# Exploring a nanobody interface with ribosomal protein bL21

The target was large ribosomal subunit protein bL21 from the Microgenomates group.

Target sequence: MKYAVMAISGSQYLVEESKQYTVDRLKAKEGDKLNSNQVLLIVDDKSVKIGQPLVKDAKIEYKVIKHYKGKKLRVFTYKAKSRYRRRIGFRPYLTDIQILKISTATKAKK

Starting nanobody, numbered sequentially along the chain: QVQLVESGGGLVQPGGSLRLSCAASGSNVITLNMGWYRQAPGKQRELVAHINIFGSINYADSVKGRFTISRDNAKNTVYLQMNSLKPEDTAVYYCNELYVYLSGEPGKVSGIGESWGQGTQVTVSS

Backbone model:
Amino acid sequence: MKYAVMAISGSQYLVEESKQYTVDRLKAKEGDKLNSNQVLLIVDDKSVKIGQPLVKDAKIEYKVIKHYKGKKLRVFTYKAKSRYRRRIGFRPYLTDIQILKISTATKAKK
Amino acid sequence: QVQLVESGGGLVQPGGSLRLSCAASGSNVITLNMGWYRQAPGKQRELVAHINIFGSINYADSVKGRFTISRDNAKNTVYLQMNSLKPEDTAVYYCNELYVYLSGEPGKVSGIGESWGQGTQVTVSS
Repeated sequence: MKYAVMAISGSQYLVEESKQYTVDRLKAKEGDKLNSNQVLLIVDDKSVKIGQPLVKDAKIEYKVIKHYKGKKLRVFTYKAKSRYRRRIGFRPYLTDIQILKISTATKAKK
Repeated sequence: QVQLVESGGGLVQPGGSLRLSCAASGSNVITLNMGWYRQAPGKQRELVAHINIFGSINYADSVKGRFTISRDNAKNTVYLQMNSLKPEDTAVYYCNELYVYLSGEPGKVSGIGESWGQGTQVTVSS
């Protein structure tokens, strides 16, 4: 059983192998399989590897499942000097991904 | 930030037993891993035992069958029961917790934290 903290789409996420997650919109196309080395932490049954800032030779393979607009959110804006308050409707652009594999490669030293 | 307080160390004869406790305090975190490390004089700190968020436990080979890690979630406390102690178990024992800070948005975390206790001395000597 492995889990990791990865940086993707400008945020950090706690992820497990074989699970799906919703992240801020990615540019990749639906169905793409991608690898990321933006791995800040890996934990498995035998070890803990903490990045400094990234875990050396780590990668996370994931699949882009779909892109969509999320549920409408209300954003309230208030300015101390303003004569008005506004409600602003906003729907975030999102991407669902599935984590396929979390791994580290061991390289032989010279 | 999580604070860890250890207790239960001391002096014991070979073959004896000790139970270490580590109480954790903190808010707005998810605990990923808790465990015990030890460091003898002049040596590197080494893993003794840990338990992860899934309940999986790992022991160093040198302590398997003699040491038992357990967790009381109601008290946010992890224990290390040390039986059949040997002189080579003499070290300062440190509690460690690895955690993430909650961001308030689903699935997102705002950072990784790691905390260590102050250490408790265990001395096994005849």

Every structure and binding outcome here came from computation rather than measurement.

## Step 1: K to Y at position 108

The binder's K108, in the CDR3 loop, lay against target S11 and Y13 and formed a salt bridge with D24. Our model estimated that substituting tyrosine greatly diminished binding.

The variant could not be placed reliably on the target. Losing the charge or introducing a rigid ring may have been responsible. The starting design remained the baseline.

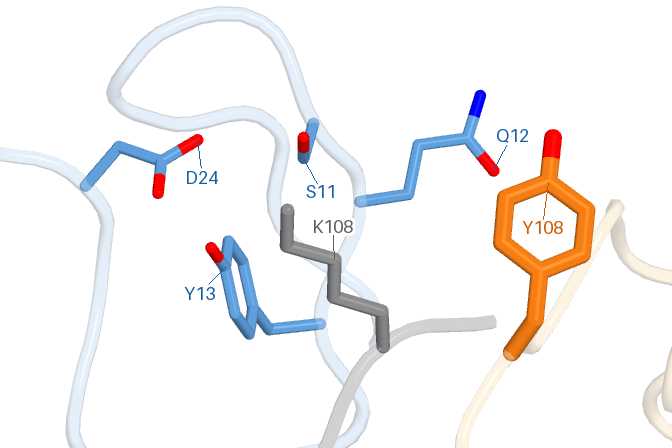
K to Y at position 108, overlaid on the earlier pose near target S11, Y13 and D24, with the old side chain gray, the new one orange and target residues blue. Here and below, any dashes link polar atoms that lie close in one sampled model; only those that persist from model to model count as bonds in the text.

## Step 2: G to K at position 107

Next door in CDR3, G107 only grazed target Q12, Y13 and L14. With lysine in its place, binding was predicted to drop steeply.

No dependable bound structure emerged. Glycine needs little room and allows unusual backbone angles, and the loop may have relied on either property.

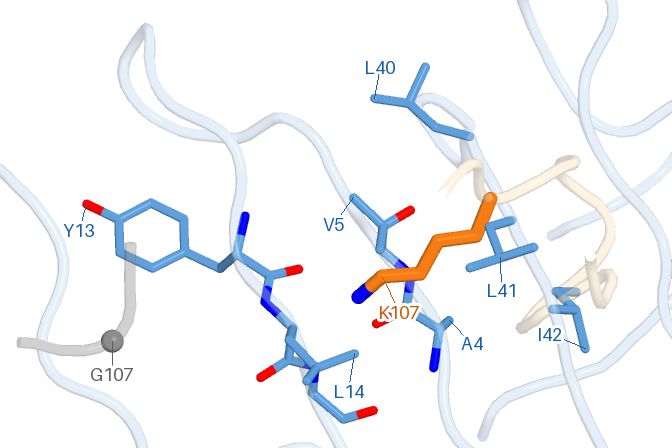
G to K at position 107, overlaid on the earlier pose near target Y13, L14, L40 and L41.

## Step 3: I to F at position 53

The binder's I53, in CDR2, rested against target Y3. After the substitution to phenylalanine, the nanobody was expected to bind about as before.

F53 kept that contact and added a backbone hydrogen bond to Y3. The ring apparently fitted without offering a net advantage, so isoleucine stayed.

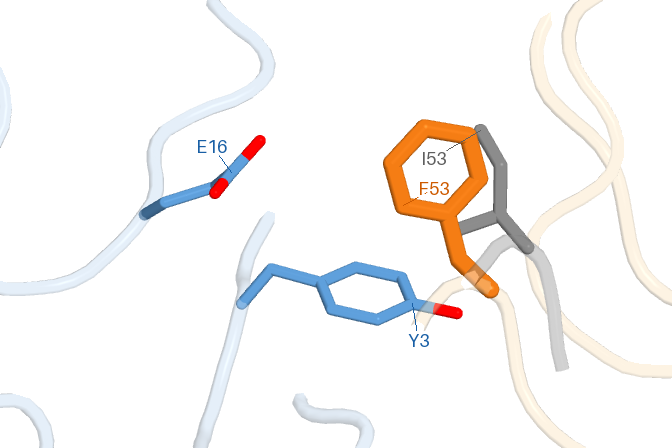
I to F at position 53, beside target Y3 and E16.

## Step 4: S to G at position 56

S56, also in CDR2, made a hydrogen bond to target D45. In the model, the glycine variant seemed to bind more strongly than the baseline, and it was carried forward.

G56 hardly reached D45, but binder F54 gained contacts with target V43 and D44, and binder K108 gained a hydrogen bond to target S11. Removing the side chain may have let CDR2 settle closer, outweighing the lost bond.

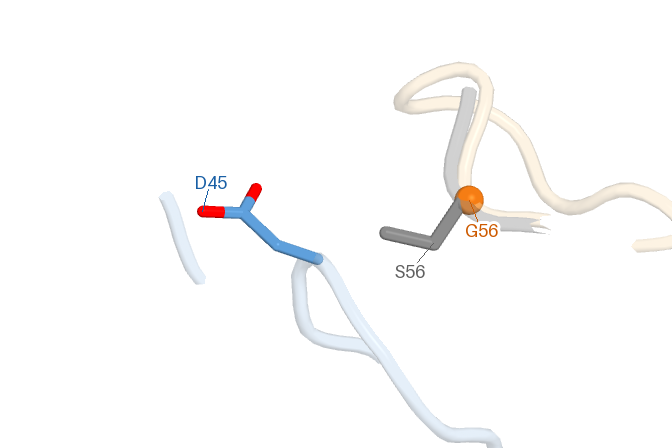
S to G at position 56 near target D45, with the old binder overlaid on the new pose.

## Step 5: E to R at position 105

E105 in CDR3 had no consistent contact with the target. Our model estimated that switching to arginine left binding essentially unchanged.

R105 formed a salt bridge with target D24, hydrogen-bonded to Y13 and touched T22. Meanwhile, binder K108 lost its hydrogen bond to target S11. Gains and losses may have cancelled, and exposed salt bridges often contribute little. The substitution was not kept.

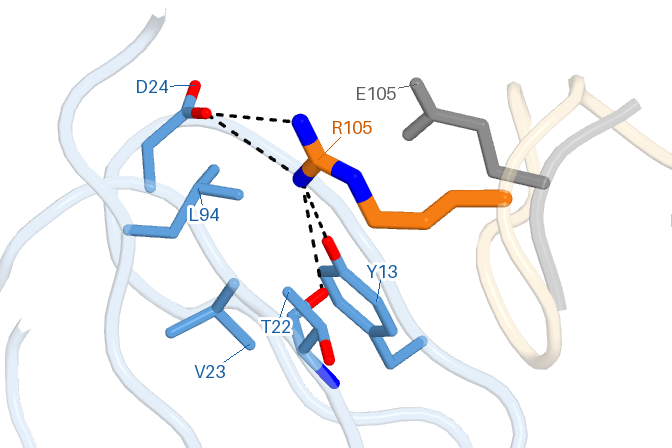
E to R at position 105, with target Y13, T22 and D24.

## Step 6: N to R at position 33

In CDR1, N33 sat against target V48. With arginine there, predicted binding went up, and this variant became the baseline.

R33 still touched V48, while target V43 traded its contact with binder L32 for one with binder I53. Arginine's longer hydrocarbon stem may have suited the nonpolar valine, though the contacts did not clearly explain the gain.

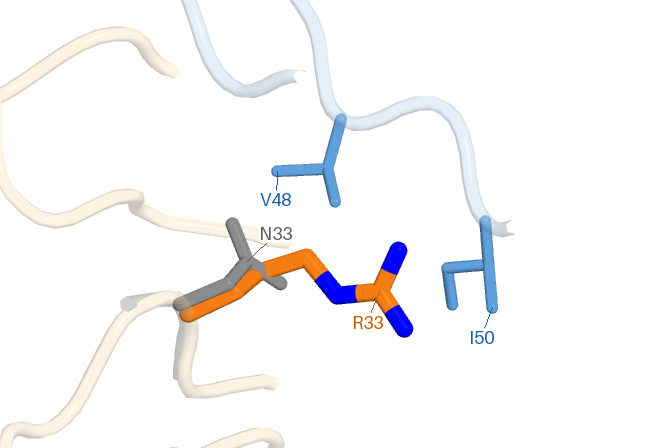
N to R at position 33, near target V48 and I50.

## Step 7: I to F at position 112

I112 in CDR3 nestled into a hydrophobic patch formed by target V5, L40 and L41. After the change to phenylalanine, the nanobody was predicted to bind much more loosely.

F112 retained L40 and L41 but reached target I50 instead of V5, and target V43 switched back from binder I53 to L32. Both side chains are nonpolar, so size and shape probably made the difference.

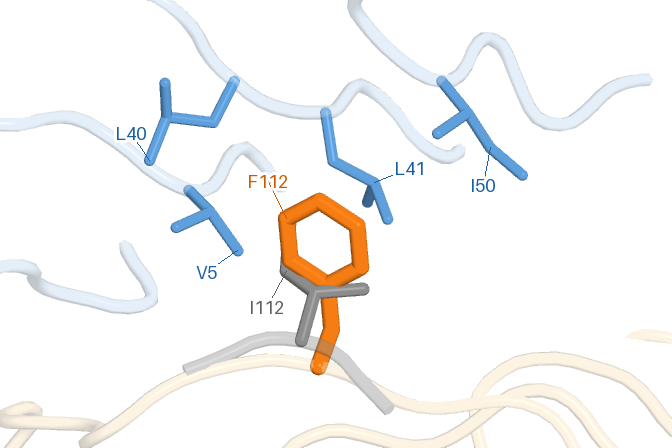
I to F at position 112, among target V5, L40, L41 and I50.

## Step 8: F to W at position 54

F54 in CDR2 bridged two stretches of the target, M1 through Y3 and V43 through D45. The tryptophan variant appeared in the model to bind far less strongly than the baseline.

W54 kept all those partners and added a hydrogen bond to the V43 backbone, while V43 again exchanged binder I53 for L32. The larger ring may have displaced its neighbors, but the contacts alone did not account for so large a loss.

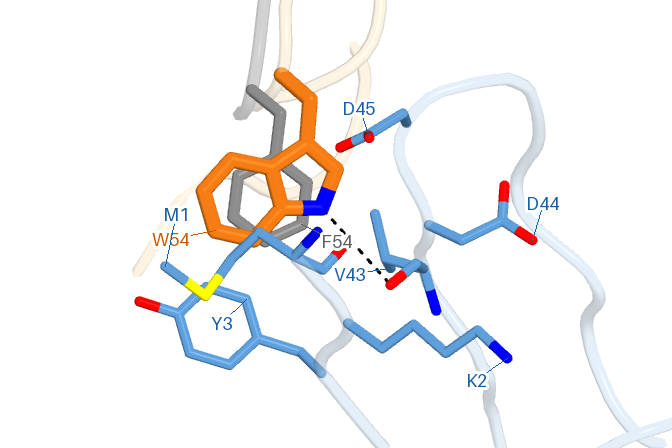
F to W at position 54, with target M1 through Y3 and V43 through D45.

## Step 9: F to E at position 54

Glutamate next replaced the same bridging ring. Our model estimated that this substitution sharply diminished binding.

E54 touched target M1 and Y3, hydrogen-bonding to the latter, but lost K2 and the V43 through D45 stretch. Binder N52, I53 and N58 lost contacts too. A carboxylate was probably a poor replacement for a nonpolar surface, especially near the target's acidic D44 and D45.

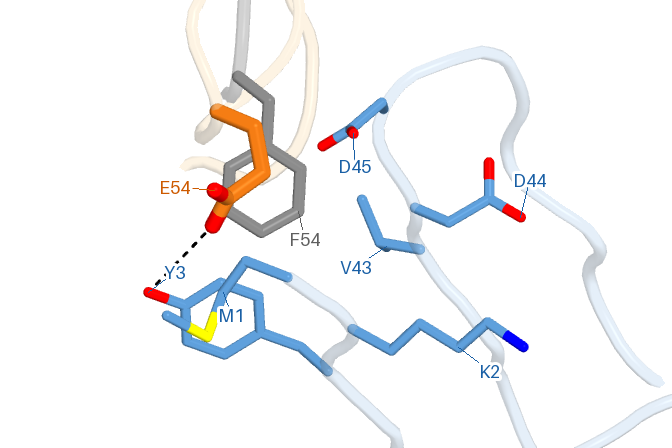
F to E at position 54, near target M1, Y3, D44 and D45.

## Step 10: I to L at position 53

By now, binder I53 touched both Y3 and V43 on the target. When leucine replaced it, computed binding went down.

L53 had the same partners, and binder L32 gained a contact with target V43, so no lost interaction explained the decline. Leucine branches farther from the backbone and perhaps fitted less snugly.

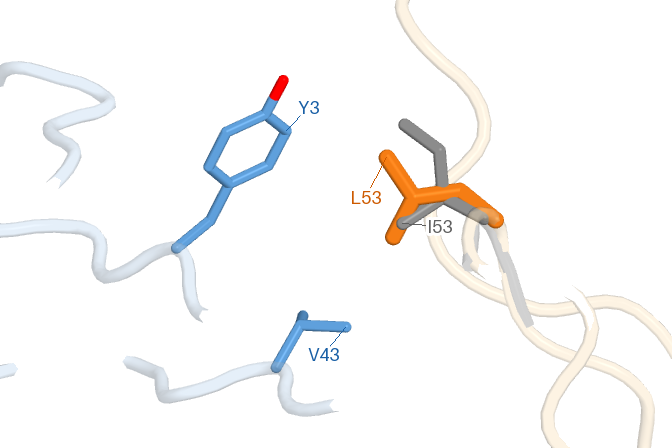
I to L at position 53, beside target Y3 and V43.

## Step 11: F to G at position 54

Glycine removed the binder ring that spanned target Y3, V43 and their neighbors. After this substitution, the nanobody was expected to bind far more loosely.

G54 merely brushed Y3, and binder I53 lost target V43. Binder I30 and L32 picked up contacts with target L14, and L32 with V43, but these apparently could not replace the surface the ring had buried.

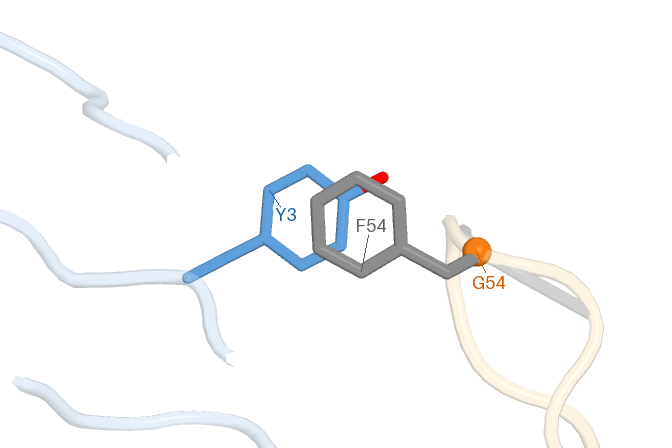
F to G at position 54 near target Y3, with the old binder overlaid on the new pose.

## Step 12: G to K at position 56

Binder G56 made only glancing contact with target D45. By prediction, the lysine variant seemed to bind much less strongly than the baseline.

The model found no trustworthy arrangement for the complex. Although lysine could in principle pair with D45, glycine had also outperformed serine, suggesting that space or backbone flexibility mattered more than charge.

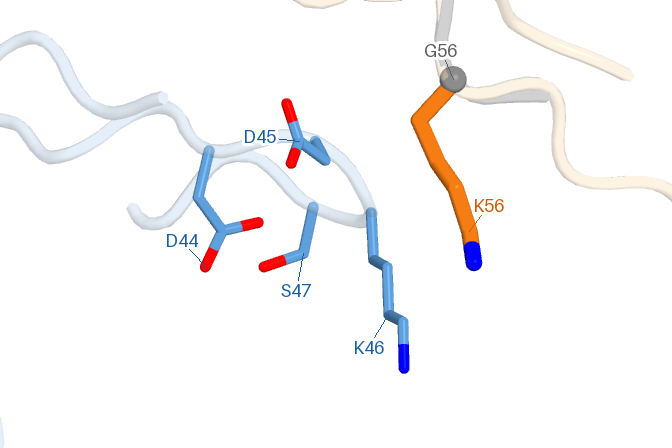
G to K at position 56, overlaid on the earlier pose near target D44 through S47.

## Step 13: N to W at position 58

N58 in CDR2 hydrogen-bonded to the backbone of target K46. Our model estimated that tryptophan here weakened binding severely.

W58 found no lasting partner, though binder I30, L32 and V109 gained contacts elsewhere. The small amide had probably helped secure CDR2 to this target loop in a way the bulky ring could not.

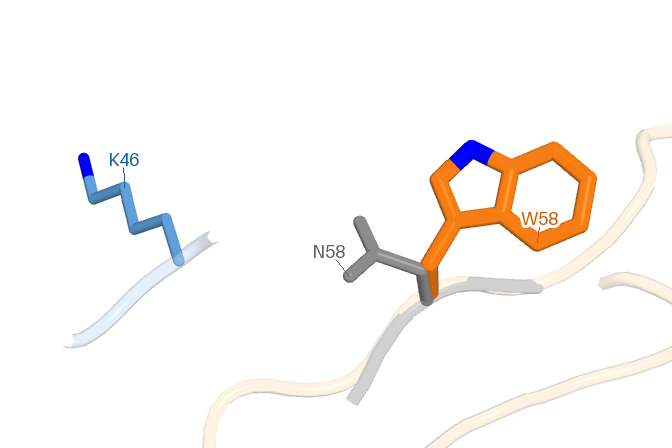
N to W at position 58, near target K46.

## Step 14: V to T at position 109

V109 in CDR3 leaned on target Q12 and Y13 and shared a backbone-to-backbone hydrogen bond with Q12. With threonine substituted, binding was predicted to fall a long way.

T109 preserved the backbone bond, but its packing shifted to target Y13 and L14, and binder I53 lost target V43. Threonine resembles valine in shape, so the cost of partly burying a hydroxyl was a plausible cause.

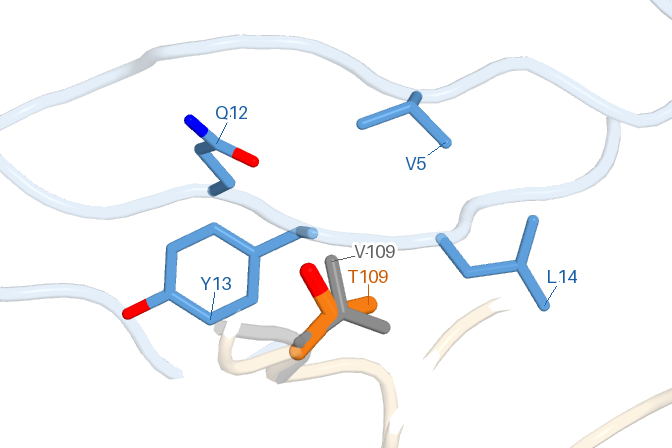
V to T at position 109, with target V5, Q12, Y13 and L14.

## Step 15: L to F at position 32

L32 in CDR1 contacted target L41. After the substitution to phenylalanine, the modelled nanobody likely bound more loosely.

F32 kept L41 and also reached target Y3, L14 and V43. However, binder N52 and I53 lost V43, and binder N58 lost its bond to target K46. The ring seemed to gain its contacts at the expense of CDR2.

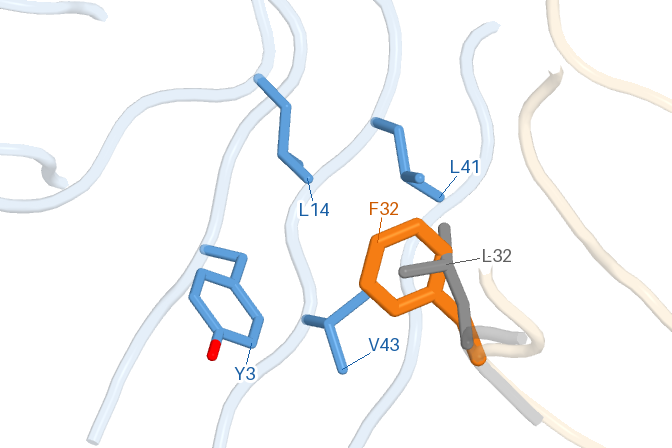
L to F at position 32, among target Y3, L14, L41 and V43.

## Step 16: K to V at position 108

In the current baseline, binder K108 rested only on target Y13. The valine variant appeared, in the prediction, to bind less strongly than the baseline.

V108 still touched Y13, but binder V109 no longer did, and binder I53 lost target V43. The D24 salt bridge was already absent, so lysine's length, flexibility or general charge may explain its advantage over both valine and tyrosine.

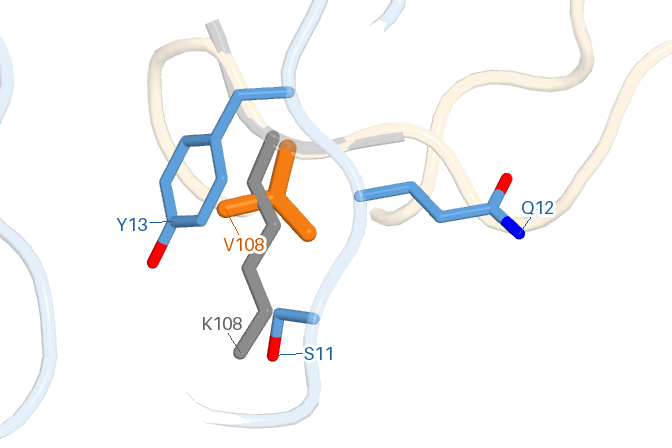
K to V at position 108, beside target S11, Q12 and Y13.

## Step 17: F to Y at position 54

Tyrosine added a hydroxyl to the binder ring lying between the target's N-terminus and V43 through D45. Our model estimated that this greatly reduced binding.

Y54 hydrogen-bonded to the backbone of target K2 and Y3 but lost D45. Binder N52 gained a bond to the D45 backbone, while binder I53 lost target V43. The new bonds may not have repaid the cost of stripping water from the hydroxyl and accommodating it.

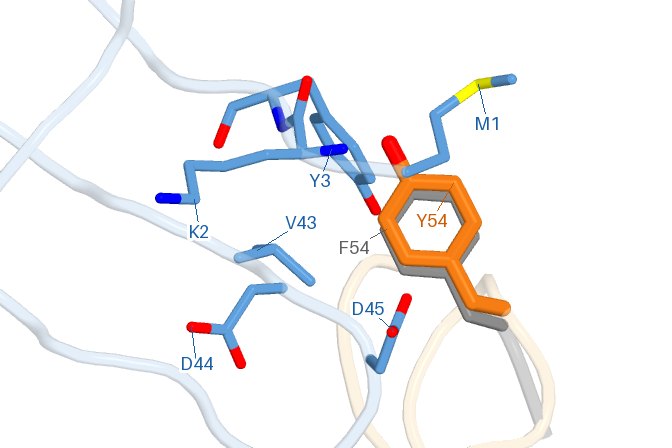
F to Y at position 54, with target K2, Y3, V43 and D45.

## The resulting design

The best design carried S to G at position 56 and N to R at position 33, and it was predicted to bind far better than the starting nanobody.

Final sequence: QVQLVESGGGLVQPGGSLRLSCAASGSNVITLRMGWYRQAPGKQRELVAHINIFGGINYADSVKGRFTISRDNAKNTVYLQMNSLKPEDTAVYYCNELYVYLSGEPGKVSGIGESWGQGTQVTVSS

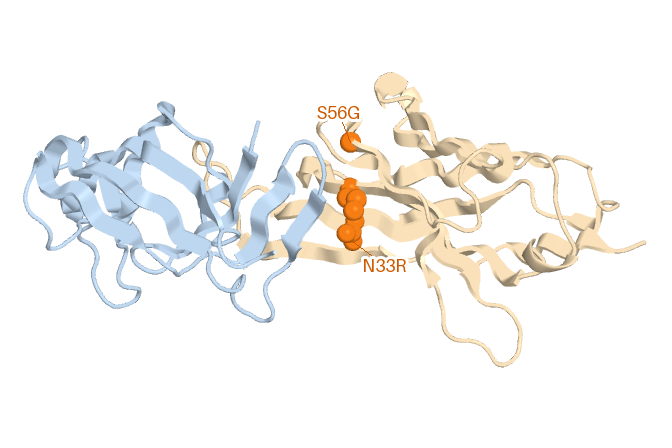
The final complex, with the target pale blue, the binder pale orange and the side chains that differ from the start shown as orange spheres.

## What this target wants from a binder

In CDR2, the predictions favored phenylalanine at position 54, spanning the target's Y3 and V43 region. Larger, more polar and absent side chains all fared much worse. Position 53 accepted isoleucine or, on the starting design, phenylalanine, but did worse with leucine. Glycine was preferred at 56, and asparagines at 52 and 58 bonded to the backbone of target D44 and K46.

In CDR3, the predictions favored glycine at 107 and nonpolar valine at 109, whose backbones paired with target L14 and Q12, with flexible lysine between them against target Y13. Binder L98 and I112 covered the hydrophobic surface around target L41. In CDR1, leucine was preferred to phenylalanine at 32, and arginine to asparagine at 33.

The predictions argued against adding bulk to positions that already fitted, replacing interface glycines with long side chains, and putting polar groups into nonpolar contacts. Extra hydrogen bonds were no guarantee of better predicted binding, particularly when the CDR2 packing around target V43 was disturbed.